Designing a minibinder for UPF0102 protein AVO41_02975

The target is UPF0102 protein AVO41_02975, from Piscirickettsiaceae.

Target sequence: MGWFSQRTGQHKERQAARWLKQQGVHIITRNYRCKGGEIDLIGQTQDKILVFFEVKHRQTSDQGHPAEALTPQKQQRLLHAAQRFVQQHPKYQCDPMRFDLLTFLGEQTTPDWWPAAFGGW

Starting binder sequence: MTAEEFKRRMRPIIRREVERLAREGLKAAGAKAASERLIAEYGLDSDGAFFVEIELSYLVELAKRELRRRQ

Structure prediction before any mutation:
């Protein structure tokens, strides 16, 4: 079950990373994992915003903001992992930070980019 | 102090900063200066700074979306 799902997810994450580089984002880490959470991609924009990316593949478009498809539990795991990353890399401590979503619809190879998909509230 | 208690105390402060930034045009340099002032004024450690940076950036993006809708 998980083997092909993991390979498909890794493929889309690599596509996302390549596309983000074309947009001027410096990729810092891929597939960051800690106890209690994980983040697909971590990068920094040219204006020095530290961004934690979630990559999601959808077969069809959903109505509403894409972040509404992320459960509160998933959002908390992302927040936890991001906090751990910053603790381990304190040079980013005073940089602006946000969570973005990248969505691939169907067989598209170019993602939609949703800045600030959810907050830390 | 718990994370939930910290967020509850800081949220109205951060929201007032975003309202001020909105009157000033929501510029990135202004947002960075605002977070630096809050971190220094309240003596925040790295965890507190992290929540301020996330929340401030999120609310600034929401404010930008609201301004675009009104155009």
């Amino acid at each position: 079950m998980g083997w092909f799902s993991q390979r498909t997810g890794q493929h889309k994450e690599r596509q996302a990373a390549r596309w983000l580089k074309q947009q001027g984002v410096h990729i810092i880490t891929r597939n960051y994992r800690c106890k209690g959470g994980e983040i697909d991609l971590i990068g920094q924009t040219q204006d020095k915003i530290l961004v934690f990316f979630e990559v999601k593949h959808r077969q069809t478009s959903d109505q509403g903001h894409p972040a509404e498809a992320l459960t509160p539990q998933k959002q908390q795991r992302l927040l936890h992992a991001a906090q751990r990353f910053v603790q381990q890399h304190p040079k980013y401590q005073c940089d602006p930070m946000r969570f973005d979503l990248l969505t691939f619809l169907g067989e598209q190879t170019t993602p939609d980019w949703w800045p600030a998909a959810f907050g830390g509230w | 102090m718990t994370a939930e208690e910290f967020k509850r105390r800081m949220r109205p402060i951060i929201r007032r900063e975003v309202e001020r930034l909105a009157r000033e045009g929501l510029k990135a340099a202004g947002a960075k200066a605002a977070s630096e002032r809050l971190i220094a004024e309240y003596g925040l450690d790295s965890d507190g700074a992290f929540f301020v940076e996330i929340e401030l950036s999120y609310l600034v993006e929401l404010a930008k979306r609201e301004l675009r809708r009104r155009q």

All structures and binding outcomes here are computed predictions, and none has been measured.

Step 1. Relative to the starting design, would changing binder Phe51 to Asn be expected to raise or lower binding?

Result: Raise it, most likely. On helix 3, Phe51 lies against target Leu79 and Gln83. Asn51 gives up that packing, and its backbone hydrogen-bonds to target Trp121, which binder Met10 and Arg11 now also reach. The smaller residue may let the tryptophan settle against helix 1. This variant becomes the current lead.

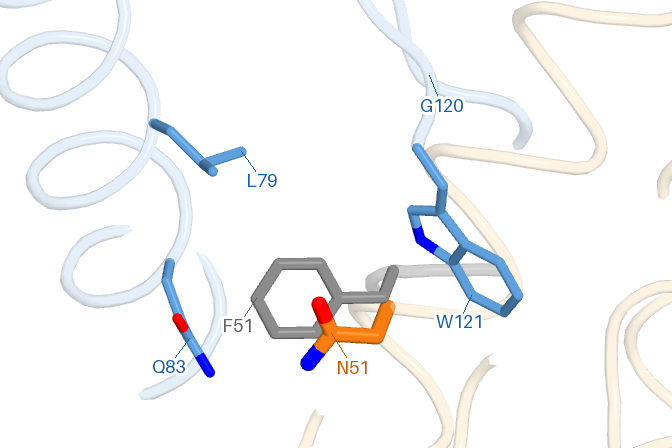
Binder Phe51 to Asn, with the old side chain gray, the new one orange, and target Leu79, Gln83, Gly120 and Trp121 blue. These views use one predicted model apiece and draw its polar contacts as dashes; only those that persist from model to model count as bonds in the text.

Step 2. Is it true that changing binder Tyr58 to Met would leave binding unaffected?

Result: No, predicted binding drops sharply. Tyr58, on helix 3, covers target Ala116, Phe118, Gly119 and Gly120, whereas the Met variant cannot be placed reliably on the target. A broad, flat ring probably suits this glycine-rich loop better than a flexible chain does. Tyr58 stays.

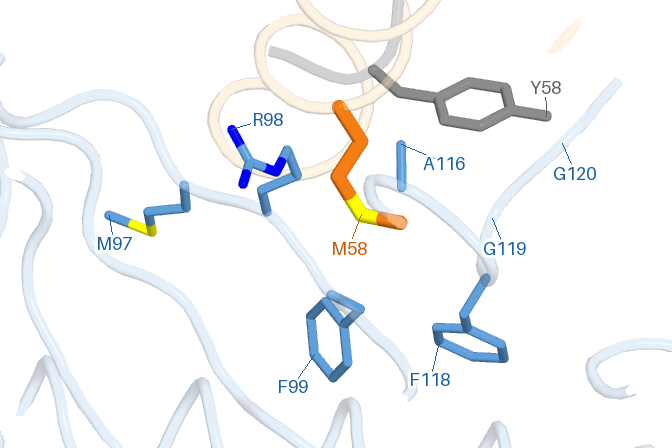
Binder Tyr58 to Met, with target residues including Ala116, Phe118, Gly119 and Gly120.

Step 3. Would the variant with binder Glu61 changed to Arg bind better or worse than the current lead?

Result: Far worse, by prediction. Glu61, on helix 3, touches target Ala116 and forms a salt bridge with target Arg98. Reversing its charge leaves no convincing bound arrangement, plausibly because attraction turns into repulsion. Glu61 is retained.

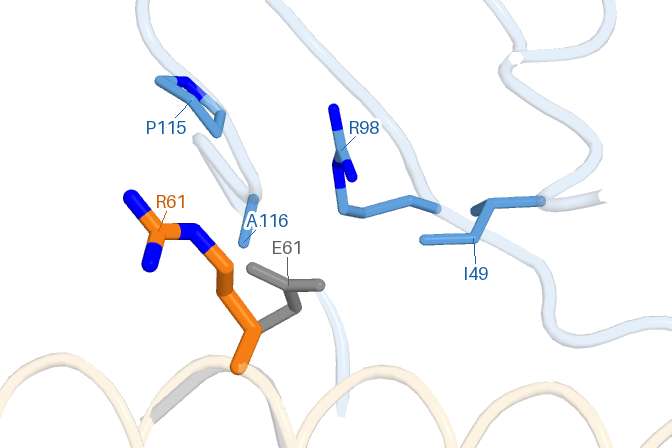
Binder Glu61 to Arg, overlaid on the earlier pose beside target Ile49, Arg98, Pro115 and Ala116.

Step 4. Relative to the current lead, would changing binder Val52 to Ile raise or lower binding?

Result: It is expected to lower it. On helix 3, Val52 only grazes target Trp121, while Ile rests against it. Binder Ala28 and Lys32 gain contacts, but binder Arg11 loses target Trp121, and the salt bridge from Lys32 to target Asp95 disappears. The extra bulk may shift the wider fit. Val52 stays.

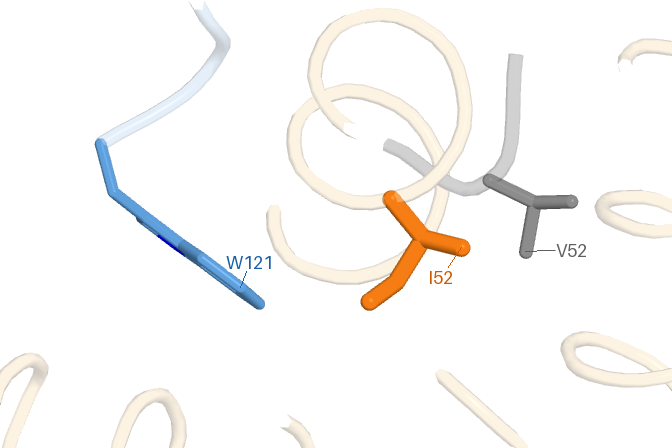
Binder Val52 to Ile beside target Trp121.

Step 5. Is it true that changing binder Asn51 to Leu would make no difference to binding?

Result: No, modelled binding drops. Leu keeps the backbone hydrogen bond to target Trp121 and adds packing against it, but binder Met10 loses touch with that tryptophan. A hydrophobic side chain here may compete with helix 1 for the ring. Asn51 stays.

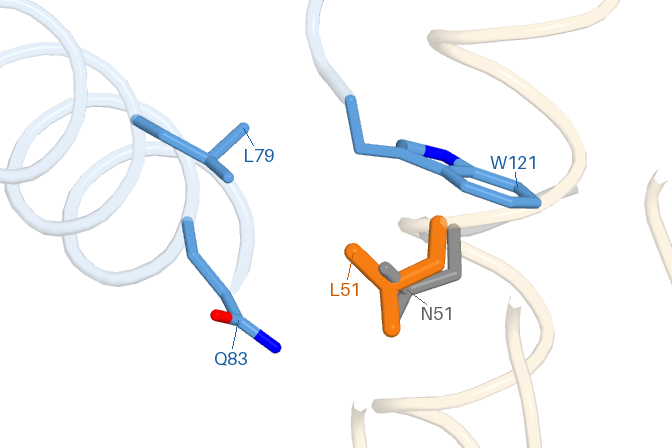
Binder Asn51 to Leu with target Leu79, Gln83 and Trp121.

Step 6. Would a binder with both Gly43 to Asp and Asn51 to Phe bind better or worse than the current lead?

Result: Much worse, according to the prediction. Binder position 43, in a loop, makes no lasting target contact as either residue. Phe51 returns to target Leu79, while the hydrogen bond from this position to target Trp121 is lost. That agrees with step 1, although replacing a flexible loop glycine could add its own cost. Neither substitution is kept.

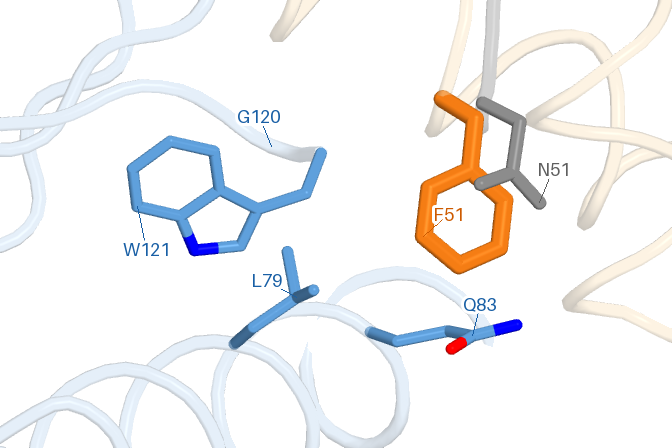
Binder Asn51 to Phe with target Leu79, Gln83, Gly120 and Trp121.

Step 7. Would changing binder Ile14 to Met together with Asn51 to Asp be expected to raise or lower the current lead's binding?

Result: Lower it greatly, most likely. Ile14, on helix 1, and Asn51 both engage target Trp121, and the variant has no dependable binding position. A new charge or a reshaped side chain could disturb the tryptophan's seat, but their effects cannot be separated. Both are dropped.

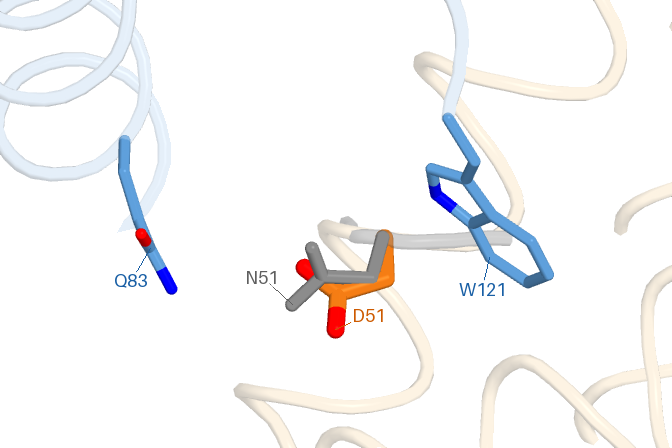
Binder Asn51 to Asp, overlaid on the earlier pose near target Gln83 and Trp121.

Step 8. Is it true that changing binder Ala49 to Asn would leave binding as it is?

Result: No, computed binding falls steeply. Ala49, on helix 3, sits against target Gln93, and with Asn the placement of the binder becomes uncertain. There may be room for little more than a methyl group. Ala49 stays.

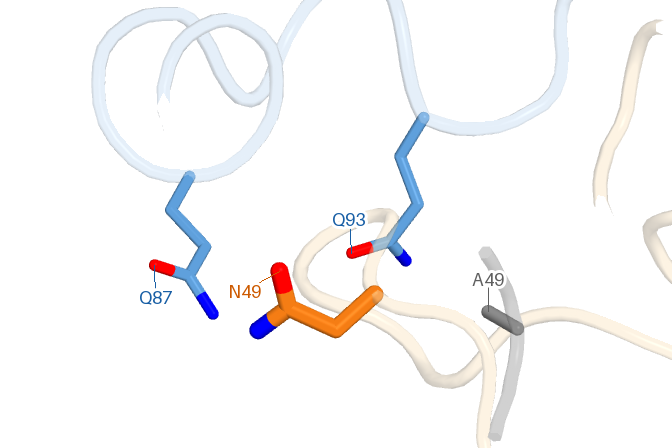
Binder Ala49 to Asn, superimposed on the earlier pose with target Gln87 and Gln93.

Step 9. Would a binder with Tyr58 to Arg and Glu61 to Met bind better or worse than the current lead?

Result: It is predicted to bind far worse. Arg58 still meets target Ala116 and Phe118, but not Gly119 or Gly120. Met61 touches target Ile49 and Arg98, but cannot form the salt bridge. Either loss could matter, as steps 2 and 3 suggest. The current lead is unchanged.

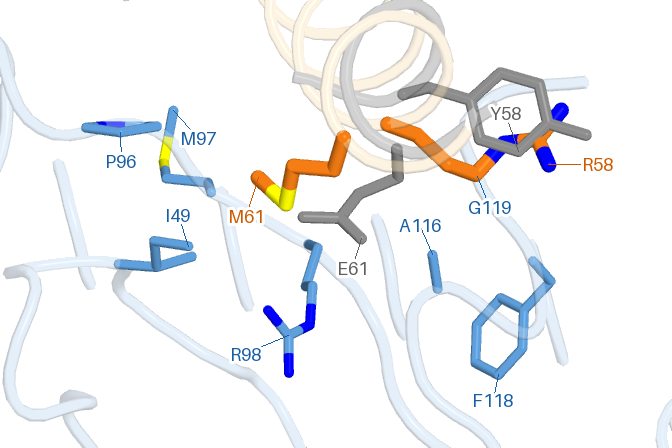
Binder Tyr58 to Arg and Glu61 to Met, with target residues including Ile49, Arg98, Ala116 and Phe118.

Step 10. Relative to the current lead, would changing binder Phe50 to Leu raise or lower binding?

Result: It is expected to lower it substantially. Phe50, on helix 3, nestles among target Leu79, Ala82, Gln83, Val86 and Met97. Leu no longer reaches Leu79, and binder Asp47 loses its hydrogen bond to target Gln83, although binder Asn51 gains one. This largely hydrophobic patch seems to need the ring's size and shape. Phe50 stays.

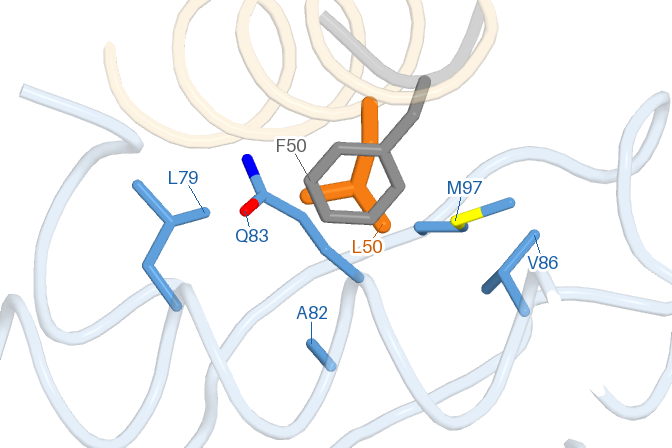
Binder Phe50 to Leu among target Leu79, Ala82, Gln83, Val86 and Met97.

Step 11. Is it true that changing binder Asn51 to His would leave binding unaffected?

Result: No, a large drop is predicted. Asn51 has its backbone bond to target Trp121, but the His variant yields no trustworthy complex to compare. Together with Phe and Leu, this suggests that the position favors a residue that is compact as well as polar. Asn51 is retained.

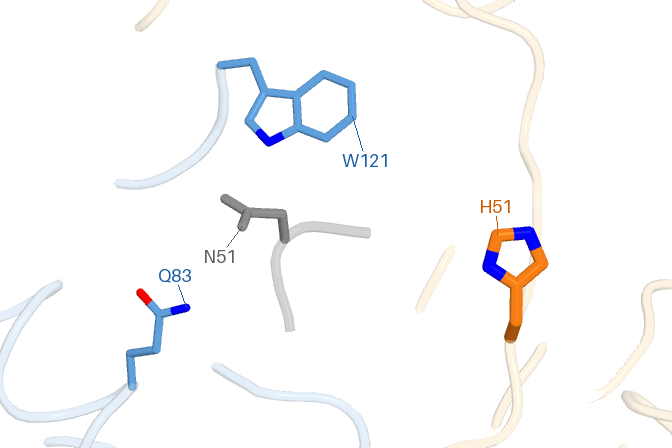
Binder Asn51 to His, overlaid on the earlier pose with target Gln83 and Trp121.

Step 12. Would a binder with Val52 to Lys and Ile54 to Gln bind better or worse than the current lead?

Result: Far worse, as modelled. On helix 3, Val52 brushes target Trp121 and Ile54 presses against target Met97 and Phe99. No clear binding mode emerges for the variant. Charged or polar groups are probably costly in these nonpolar surroundings, though neither substitution can be blamed alone. Both are discarded.

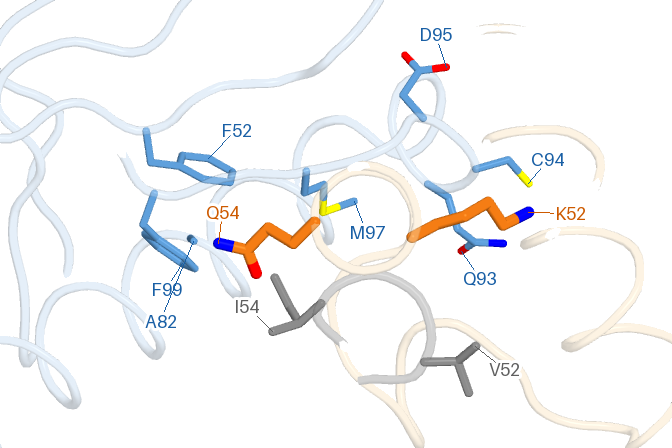
Binder Val52 to Lys and Ile54 to Gln, overlaid on the earlier pose with target residues including Phe52, Met97 and Phe99.

Step 13. Would changing binder Ala28 to Pro together with Glu53 to Asn be expected to raise or lower the current lead's binding?

Result: Raise it, most likely. On helix 2, Pro28 touches target Asp47 more lightly than Ala does. On helix 3, Glu53 lies against target Asp95 and Met97, while Asn53 adds hydrogen bonds to the backbone of target Gln93, Asp95 and Met97. Removing a negative charge beside Asp95 may help, but the proline could also contribute. Both substitutions enter the current lead.

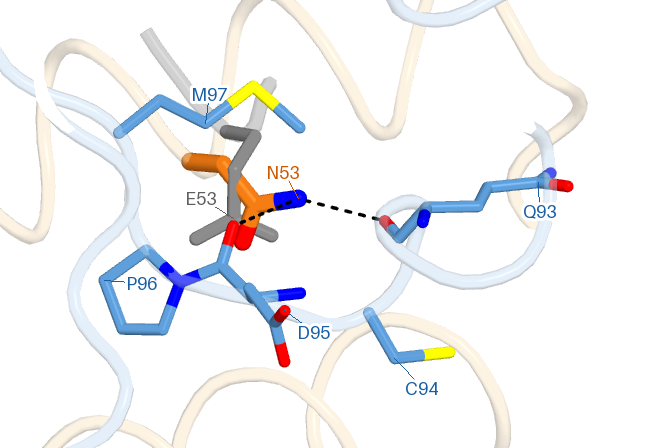
Binder Glu53 to Asn alongside target Gln93 through Met97.

Step 14. Is it true that changing binder Ser35 to Ile would make no difference to binding?

Result: No, predicted binding rises. Ser35, on helix 2, hydrogen-bonds to the backbone of target Cys94. Ile trades that bond for packing against the cysteine, which binder Lys32 now touches too. Nonpolar cover may be worth more here than a hydrogen bond that water could also supply. Ile35 joins the current lead.

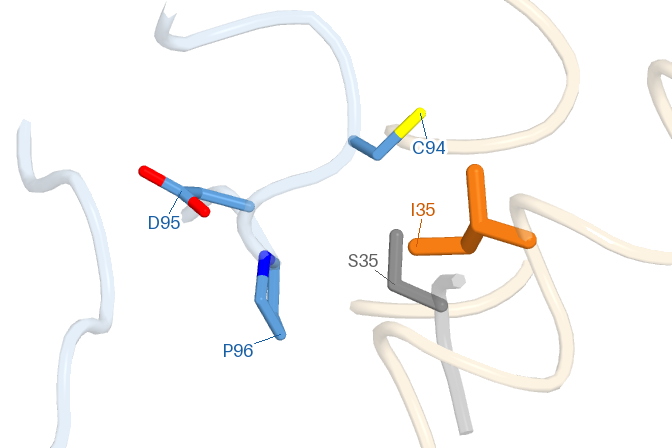
Binder Ser35 to Ile with target Cys94, Asp95 and Pro96.

Step 15. Would the variant with binder Lys32 changed to Met bind better or worse than the current lead?

Result: Neither; predicted binding is about the same. At this helix 2 position, Met preserves the contact with target Cys94 but loses the salt bridge to target Asp95. Binder Lys64 also ceases to sit near the like-charged target Arg98. The bridge may be worth little, or its loss may be offset. Lys32 stays.

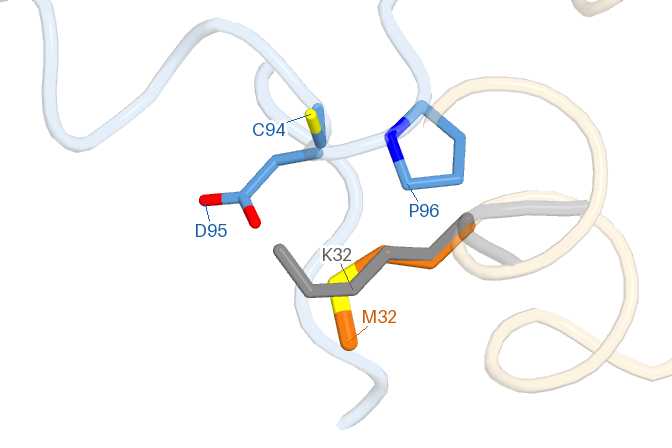
Binder Lys32 to Met with target Cys94, Asp95 and Pro96.

Step 16. Relative to the current lead, would changing binder Asn53 to Ile raise or lower binding?

Result: Neither; binding is expected to stay about level. Ile replaces the hydrogen bonds to the target backbone with packing against target Cys94, Pro96 and Met97. Those bonds therefore appear replaceable. Both residues are uncharged, which fits the charge explanation in step 13 without proving it. Asn53 stays.

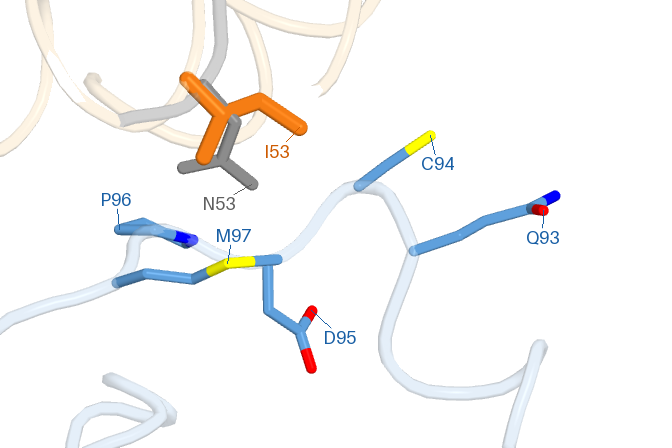
Binder Asn53 to Ile alongside target Gln93 through Met97.

Step 17. Is it true that changing binder Lys7 to Arg would leave binding unaffected?

Result: Yes, computed binding is essentially unaffected. Either side chain reaches from helix 1 to lie against target Trp121, and as both are long and positively charged, they probably do the same job. Lys7 stays.

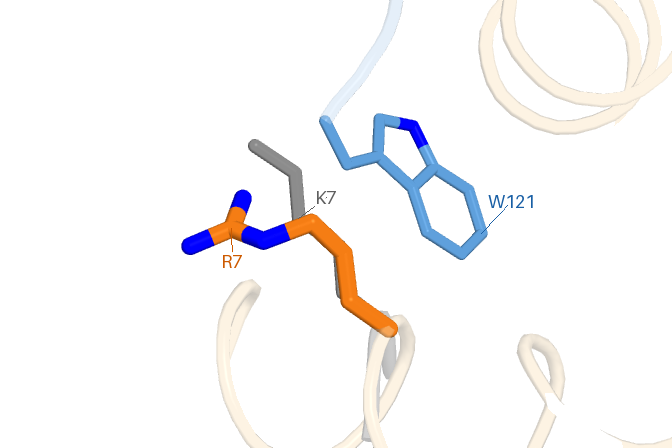
Binder Lys7 to Arg beside target Trp121.

The best design overall comes from step 14 and carries Ala28 to Pro, Ser35 to Ile, Phe51 to Asn and Glu53 to Asn. It is predicted to bind far better than the starting design, and its interface is modelled with confidence.

Final binder sequence: MTAEEFKRRMRPIIRREVERLAREGLKPAGAKAAIERLIAEYGLDSDGAFNVNIELSYLVELAKRELRRRQ

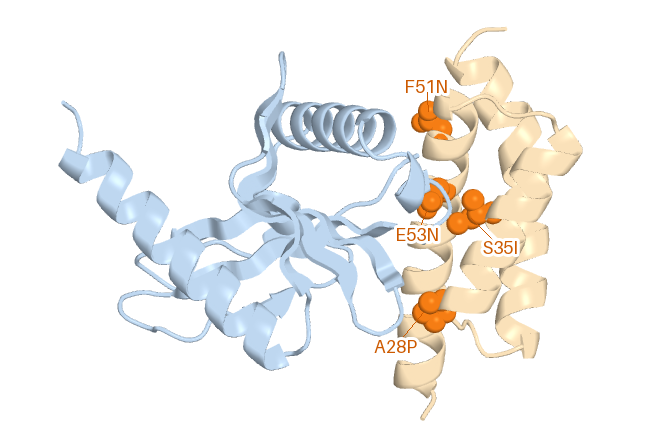
The whole final complex, with the target pale blue, the binder pale orange and the side chains that differ from the start as orange spheres.

The predictions favor a binder whose helix 3 carries most of the interface. It offers an aromatic Phe50 to the target helix around Ala82 and Val86, a broad Tyr58 to the target loop around Phe118, and an acidic Glu61 to target Arg98. A small Ala49 is preferred, and probably a hydrophobic Ile54 against target Met97 and Phe99, though that position is varied only in a pair.

Around target Trp121, the predictions favor a compact, neutral Asn51 and a modest Val52 on the binder, apparently leaving the ring free to meet helix 1, where Lys and Arg serve equally at position 7. Along target Gln93 to Met97, they favor a hydrophobic Ile35 on the binder, and accept Asn or Ile at position 53 and Lys or Met at position 32.

The binder changes they disfavor are extra bulk at 49, 51 or 52, loss of the ring at 50 or 58, and a positive charge at 61.